# Shaping a nanobody against a Vibrio helicase

The starting design is a nanobody that sits against helices and neighboring loops of its target, a superfamily II DNA and RNA helicase from Vibrio caribbeanicus (possibly a single domain of it).

Target: MERNFFGQTTTPSSNILVPSLTGFVFDNHVLRHLADKSRQKQWILFTAECQRPCTEQLEYFQIHCDKIIQIKASQTKNEFEVASQAILSGNASTVVASENLTKYERGSLKRLGRKIGCEVFFISARKNTIH

Starting nanobody: QVQLAESGGGLVQPGGSLRLSCSASGGISEDDLVGWYRQAPGKQRELVASIEPAPSDETNYADSVKGRFTISRDNVEKRVYLEMNNLKPEDTAVYYCNAVREAGLYWGQGTQVTVSS

Folding the sequences together gives this model.
Amino acid sequence: MERNFFGQTTTPSSNILVPSLTGFVFDNHVLRHLADKSRQKQWILFTAECQRPCTEQLEYFQIHCDKIIQIKASQTKNEFEVASQAILSGNASTVVASENLTKYERGSLKRLGRKIGCEVFFISARKNTIH
Amino acid sequence: QVQLAESGGGLVQPGGSLRLSCSASGGISEDDLVGWYRQAPGKQRELVASIEPAPSDETNYADSVKGRFTISRDNVEKRVYLEMNNLKPEDTAVYYCNAVREAGLYWGQGTQVTVSS
């Protein structure tokens, strides 16, 4: 089947608007993993700092969005604390957290996830920021 | 149950130094990921320093403490240290040790550091 990206066929390049940095938070590889995990009994948990896949991505990859829970932000716990608790709960097949976490924190969560059997992904933060 | 314990906090004058120590039941292993966090009243905990497990032993620091703080691991004593030099009033906080060990992620109870004239 030919791809059709909403009339982006042979538009002259001189008038092409350059997409913002906001359009490609999720790799297809990540979306396929979310689709696979959304068929399991366990939850897919997103931290409050994360963007969610858009409706079109959910439909195209057949991701069961009723398996996705976005955890509310906490005034007393930082994202690292929230994500670690989500992994340790045993209720999640997948935890998605933001790239605002430090290298140490991302390493800690991946290591914890491997031992618990919870996949951990890191993506751009919910707000568009420069850099 | 693993318990981390911090020691070495206290009251110091600006420009002073303190050395914090983190220990665990059975000792801290060279394979543990270890970080030091601090929490000022009304704020969330923030990472100030970390050390990766062997063989990397790579250290990382928050910008606010670079050049003043040094994290290190002693594999004989099985402890991790935070050397804090040229302390400033904004360094006042409860300092926590964090470690990933086996299937757990653990925090200590914290040690108070107060920098005041």
């Amino acid at each position: 089947m030919e791809r059709n990206f909403f009339g982006q066929t042979t538009t002259p390049s001189s008038n092409i608007l350059v997409p913002s940095l906001t359009g490609f938070v999720f790799d297809n590889h990540v979306l396929r993993h979310l689709a696979d995990k959304s068929r399991q009994k366990q939850w897919i948990l997103f931290t409050a700092e994360c963007q969610r896949p858009c409706t079109e991505q959910l439909e195209y990859f057949q991701i069961h969005c009723d398996k996705i829970i976005q955890i509310k932000a906490s005034q007393t716990k930082n994202e690292f604390e929230v994500a670690s608790q989500a992994i340790l709960s045993g209720n999640a097949s997948t935890v998605v957290a933001s790239e605002n976490l430090t290298k140490y924190e991302r390493g800690s969560l991946k290591r914890l996830g491997r031992k618990i059997g919870c996949e951990v992904f890191f993506i751009s933060a919910r707000k568009n920021t420069i850099h | 149950q693993v318990q981390l314990a911090e020691s070495g906090g206290g009251l110091v004058q600006p420009g002073g130094s303190l050395r914090l120590s983190c220990s665990a039941s059975g000792g801290i292993s060279e394979d543990d990921l270890v970080g030091w966090y601090r929490q000022a009243p009304g704020k969330q905990r923030e990472l100030v320093a970390s050390i990766e497990p062997a063989p990397s032993d790579e250290t990382n620091y928050a910008d606010s403490v670079k050049g003043r703080f040094t994290i290190s691991r002693d594999n004989v004593e099985k402890r991790v240290y935070l050397e804090m030099n040229n302390l400033k009033p904004e360094d006042t906080a409860v300092y926590y040790c964090n470690a990933v060990r086996e299937a757990g992620l653990y925090w200590g109870q914290g040690t108070q550091v107060t920098v005041s004239s």

Numbering runs sequentially along each chain rather than following an antibody scheme. All structures and changes in binding described here come from computation, not measurement.

Target Tyr104 lies against binder Tyr37, Leu47 and Ser50 and hydrogen-bonds with binder Gly35 and Asn98. Target Phe80 meets binder Tyr37, Leu105 and Trp107, while target Lys103 forms salt bridges with CDR2. Each trial alters the binder and is compared with the best design so far. Substitutions carry forward only where stated.

## Around target Tyr104 and Phe80

Trial 1. What does Ser50Arg do, where the CDR2 serine rests against target Tyr104?

Prediction: The substitution is computed to be strongly unfavorable. No reliable pose emerges, perhaps because a long, charged arginine cannot fit beside the ring.

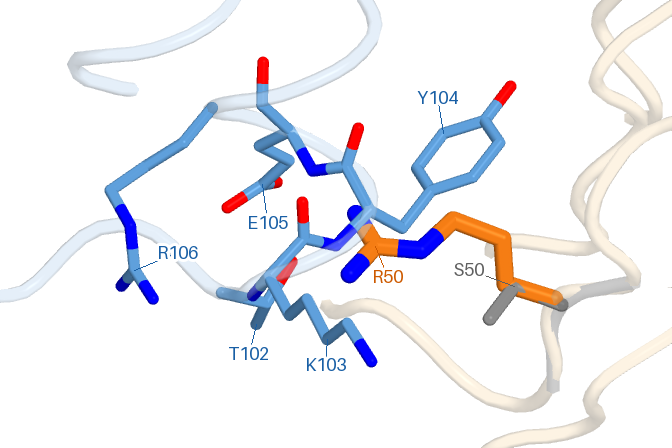
Ser50Arg overlaid on the earlier pose near target Lys103, Tyr104 and Glu105, with the old side chain gray, the new one orange and target residues blue. Here and below, any dashes link polar atoms that lie close in one sampled model; the text counts only contacts that most of the models share.

Trial 2. In CDR3, Glu102 grazes target Lys115, and Leu105 lies against target Phe80 and Leu112. How does Glu102Tyr+Leu105Ile fare?

Prediction: The pair is predicted to weaken binding greatly, leaving the nanobody's placement uncertain. The lost charge, the added ring or isoleucine's branching near the backbone could each be responsible.

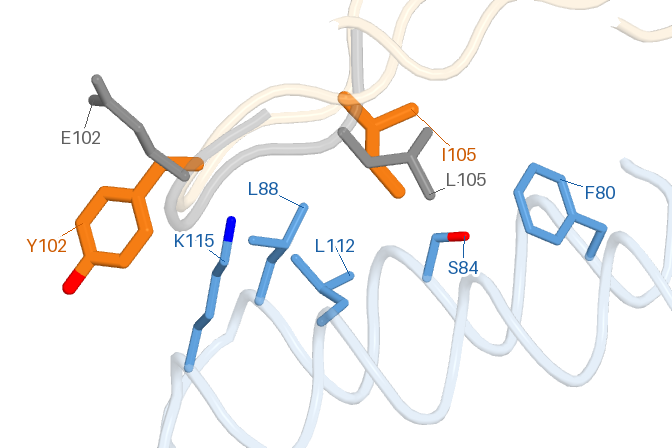
Glu102Tyr+Leu105Ile with target Phe80, Leu112 and Lys115.

Trial 3. CDR1 Leu33 leans on target Arg111, and binder Leu105 on target Phe80 and Leu112. What follows from Leu33Ala+Leu105Ser?

Prediction: The combination is computed to be favorable, and both substitutions carry forward. Ala33 contacts target Tyr104 and makes a backbone hydrogen bond to it, while Ser105 only skims the target. Target Arg111 loses its hydrogen bond with binder Asp31 but gains contact with binder Pro53, and binder Glu52 moves its salt bridge there from target Lys103. Alanine may let CDR1 settle closer, though neither substitution is tested alone.

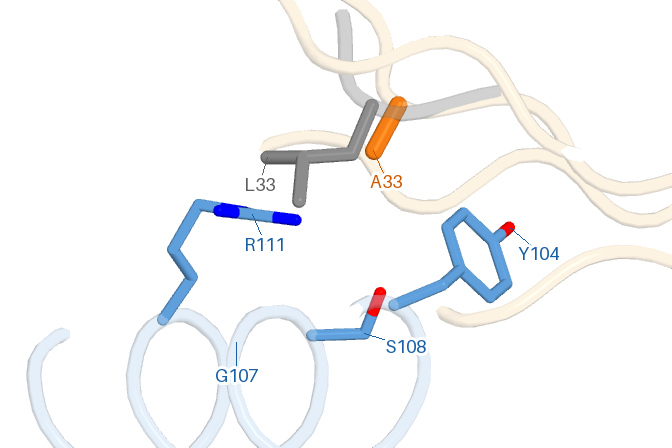
Leu33Ala with target Tyr104, Ser108 and Arg111.

Trial 4. Binder Ser105 lightly touches target Phe80, Ser84, Leu88 and Leu112. Does Ser105Thr matter?

Prediction: It is computed to be roughly neutral, so serine stays. Threonine also makes only faint contact, suggesting that one extra methyl buries little. The hydrogen bond from binder Ala33 and links from binder Glu52 and Pro53 to target Arg111 are lost without evident cost.

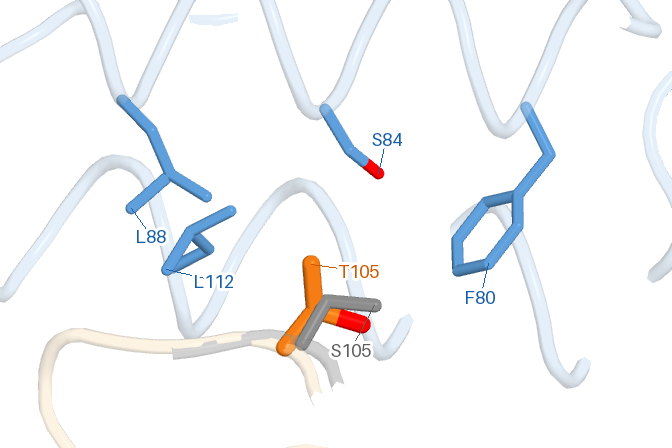
Ser105Thr with target Phe80, Ser84, Leu88 and Leu112.

Trial 5. What about Ser50Arg+Ser105Ile, replacing the serines beside target Tyr104 and Phe80, respectively?

Prediction: Together they are predicted to weaken binding sharply, and no dependable pose is found. Arginine may be explanation enough, given trial 1, so isoleucine's effect remains unclear.

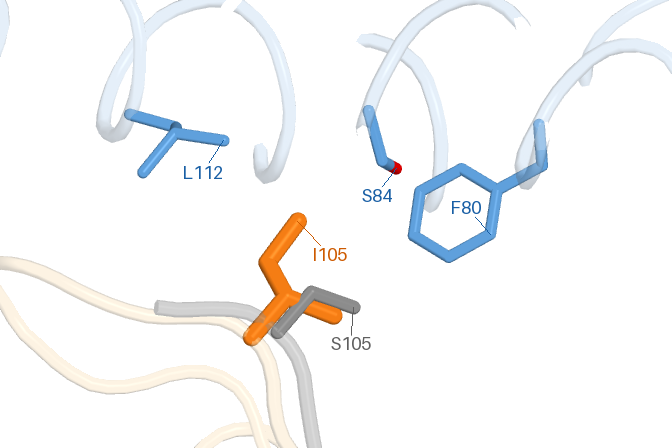
Ser105Ile with target Phe80, Ser84 and Leu112.

## Along the target helix from Tyr104 to Ile116

Trial 6. CDR2 Pro53 sits against target Arg111. What is the effect of Pro53Leu?

Prediction: It is predicted to strengthen binding and is kept. Leucine retains that contact; elsewhere, binder Asn98 gains contact with target Phe80 and binder Ala33 loses its hydrogen bond. Leucine may cover arginine's hydrocarbon stem better, or removing proline may relax the loop.

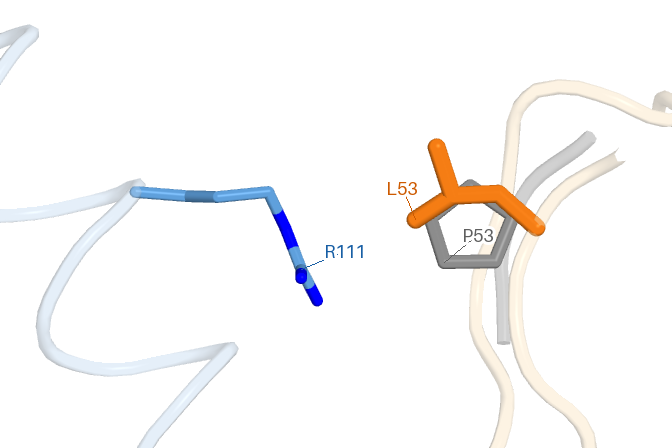
Pro53Leu with target Arg111.

Trial 7. How does Val100Ile fare, where the CDR3 valine meets target Ser108 and Leu112?

Prediction: This change is computed to be unfavorable. Isoleucine touches the same residues, so the contacts do not explain the result.

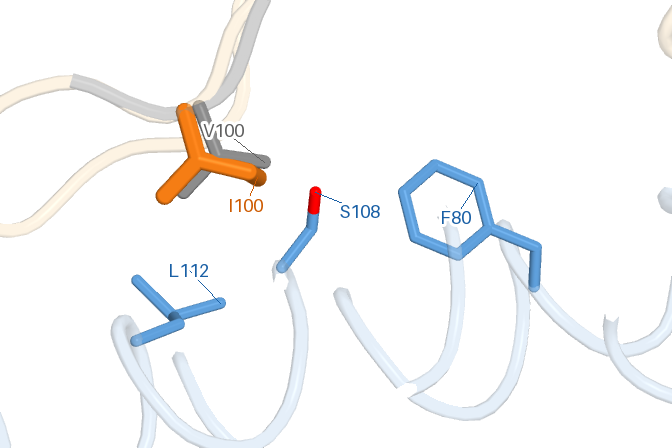
Val100Ile with target Phe80, Ser108 and Leu112.

Trial 8. Binder Gly35 makes a backbone hydrogen bond to target Tyr104, and binder Ala103 brushes target Leu88, Leu112, Lys115 and Ile116. What does Gly35Leu+Ala103Val do?

Prediction: The pair is computed to be highly unfavorable, with no trustworthy pose. Leucine plausibly crowds target Tyr104, although valine could contribute.

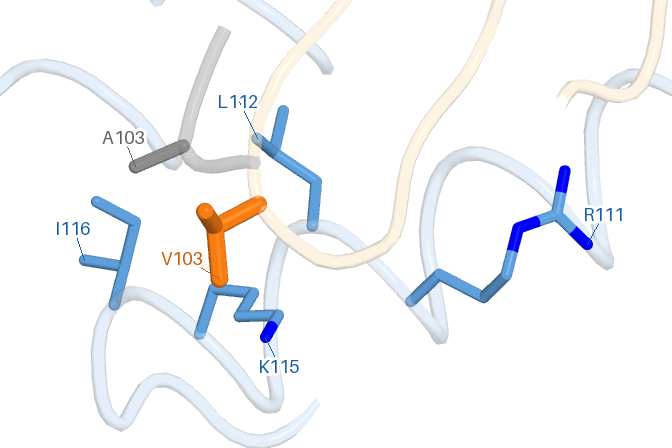
Ala103Val overlaid on the earlier pose near target Leu112, Lys115 and Ile116.

Trial 9. CDR3 Gly104 makes faint contact with target Leu88 and Leu112. What happens with Gly104Pro?

Prediction: Proline is predicted to weaken binding greatly. It nestles against target Phe80, Ser84 and Leu112, but binder Asn98 loses target Phe80, and binder Val100 shifts from target Leu112 to Arg111. Its rigid backbone probably distorts CDR3, outweighing the added contact.

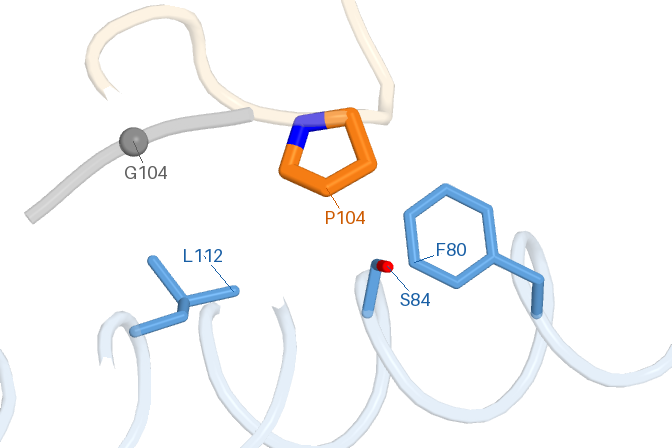
Gly104Pro near target Phe80, Ser84 and Leu112, with the old binder overlaid on the new pose.

Trial 10. Binder Leu53 rests on target Arg111, while binder Gly104 skims target Leu88 and Leu112. What comes of Leu53Gly+Gly104Ser?

Prediction: These substitutions are computed to be very unfavorable, and the complex cannot be modelled reliably. Losing leucine's nonpolar surface, restricting the CDR3 backbone, or both may be the cause.

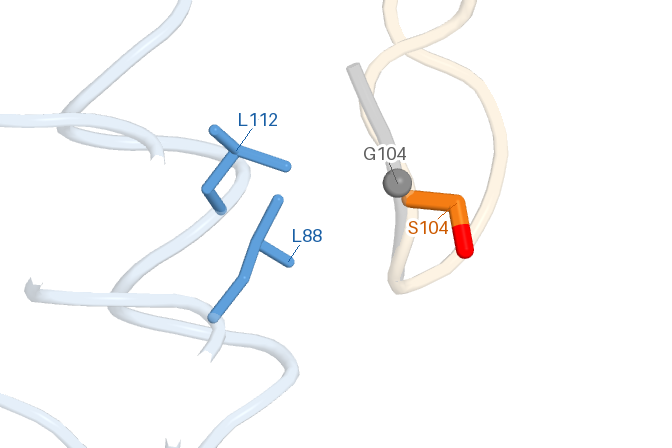
Gly104Ser with target Leu88 and Leu112.

Trial 11. With binder Leu53 against target Arg111 and binder Val100 against target Ser108 and Leu112, how does Leu53Tyr+Val100Leu fare?

Prediction: It is predicted to weaken binding severely. No convincing pose remains; either larger side chain might hold the nanobody away from the helix.

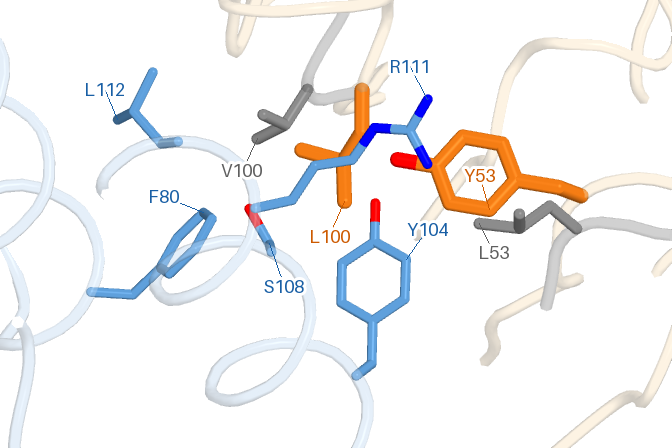
Leu53Tyr+Val100Leu with target Ser108, Arg111 and Leu112.

Trial 12. Binder Ser50 adjoins target Tyr104, and binder Glu52 now only grazes target Tyr104 and Arg111. What does Ser50Ile+Glu52Gly do?

Prediction: The change is computed to be strongly unfavorable, leaving the pose unresolved. Crowding at binder position 50 would agree with the arginine trials, but glycine could also loosen CDR2.

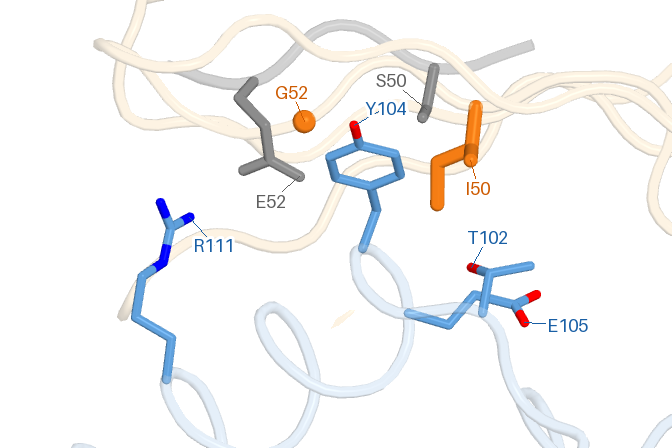
Ser50Ile+Glu52Gly with target Tyr104, Glu105 and Arg111.

## Where CDR3 meets target Phe80

Trial 13. Binder Asp57 has no consistent target contact, and binder Ser105 brushes target Phe80, Ser84 and Leu88. What follows from Asp57Asn+Ser105Leu?

Prediction: The pair is predicted to strengthen binding, and both carry forward. The restored leucine lies against target Phe80, Ser84 and Leu112. Binder Val100 reaches target Lys115, while target Glu81 loses a salt bridge with binder Arg45 and contact with binder Trp107. Burying nonpolar surface is a plausible reason, though removing aspartate's charge may also matter.

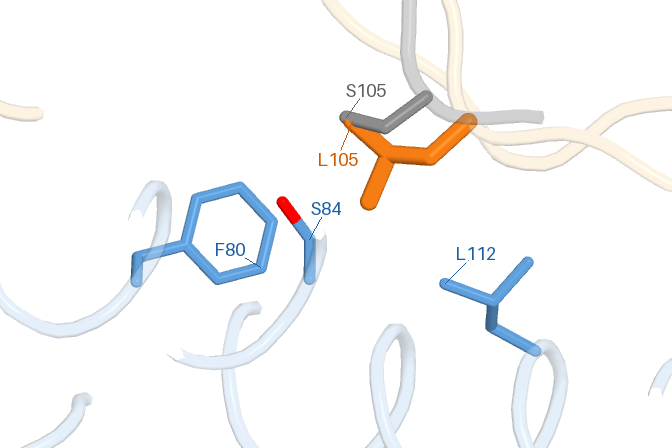
Ser105Leu with target Phe80, Ser84 and Leu112.

Trial 14. Binder Glu52 skims target Lys103, Tyr104 and Arg111, while binder Asn98 contacts target Phe80 and hydrogen-bonds to Tyr104. How does Glu52Asp+Asn98Ala fare?

Prediction: It is computed to be unfavorable. Asp52 gains a salt bridge with target Arg111, but Ala98 keeps only the backbone hydrogen bond. Binder Leu47 replaces Tyr37 in nestling against target Glu105, and CDR3 loses contacts with target Leu112 and Lys115. The losses may outweigh the new charge pair.

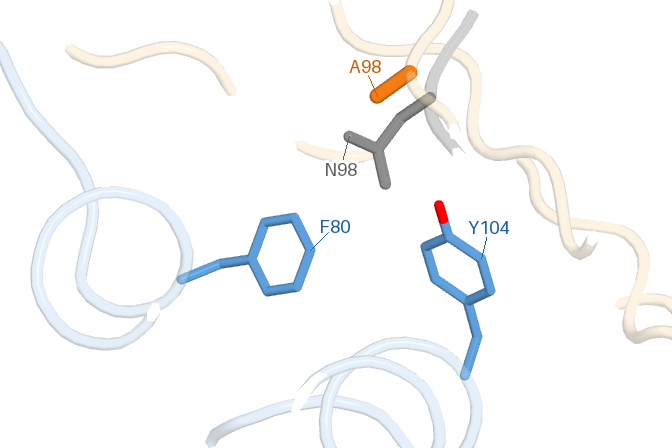
Asn98Ala with target Phe80 and Tyr104.

Trial 15. What does Leu53Met+Asn98Tyr do, replacing the leucine on target Arg111 and the asparagine linking target Phe80 and Tyr104?

Prediction: The combination is predicted to weaken binding greatly, with no credible pose. Tyrosine may be too bulky between the two target rings, although methionine's share is unknown.

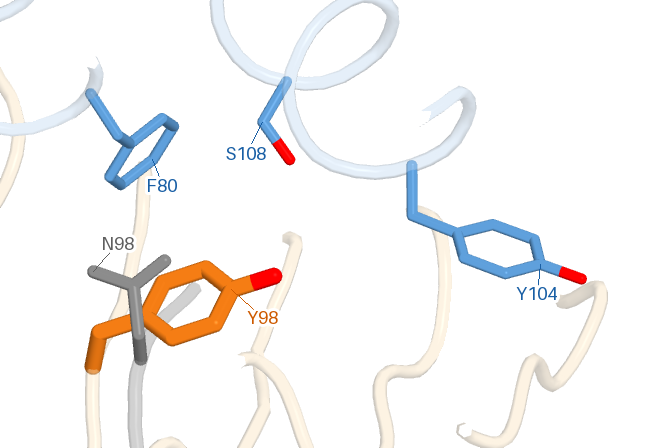
Asn98Tyr with target Phe80, Tyr104 and Ser108.

## The whole interface

The best design overall comes from trial 13 and carries Leu33Ala+Pro53Leu+Asp57Asn. Together these are predicted to strengthen binding greatly over the start, in a confidently modelled interface.

Final nanobody: QVQLAESGGGLVQPGGSLRLSCSASGGISEDDAVGWYRQAPGKQRELVASIELAPSNETNYADSVKGRFTISRDNVEKRVYLEMNNLKPEDTAVYYCNAVREAGLYWGQGTQVTVSS

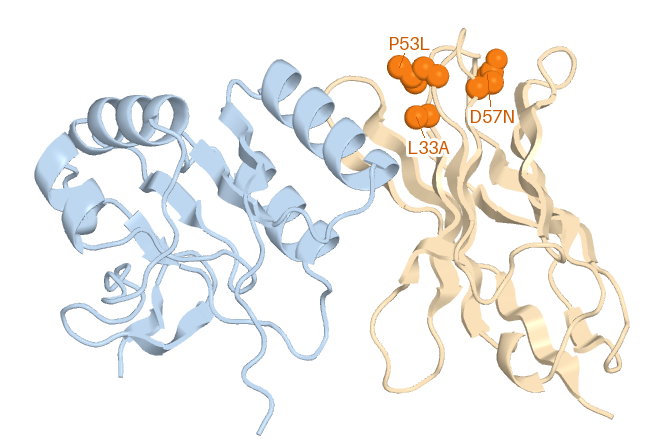
The final complex, with the target pale blue, the binder pale orange and the side chains of Leu33Ala+Pro53Leu+Asp57Asn as orange spheres.

The predictions favor a binder that fits closely around target Tyr104 and Phe80. Small binder residues Ala33, Gly35 and Ser50 flank the tyrosine, binder Asn98 hydrogen-bonds to it, and binder Tyr37, Leu47 and Trp107 supply nonpolar surface around the rings. Binder Gln44 and Arg45 hydrogen-bond to a target loop, and binder Glu58 pairs with target Lys103, though these positions are never varied.

Along the helices, the predictions favor aliphatic binder side chains: Leu53 on target Arg111, Val100 on target Ser108 and Leu112, and probably Leu105 on target Phe80. They argue against arginine at binder position 50, isoleucine at 100 and proline in place of Gly104. More tentatively, because the evidence comes from paired substitutions, they also disfavor bulk at binder position 35 and replacement of Asn98.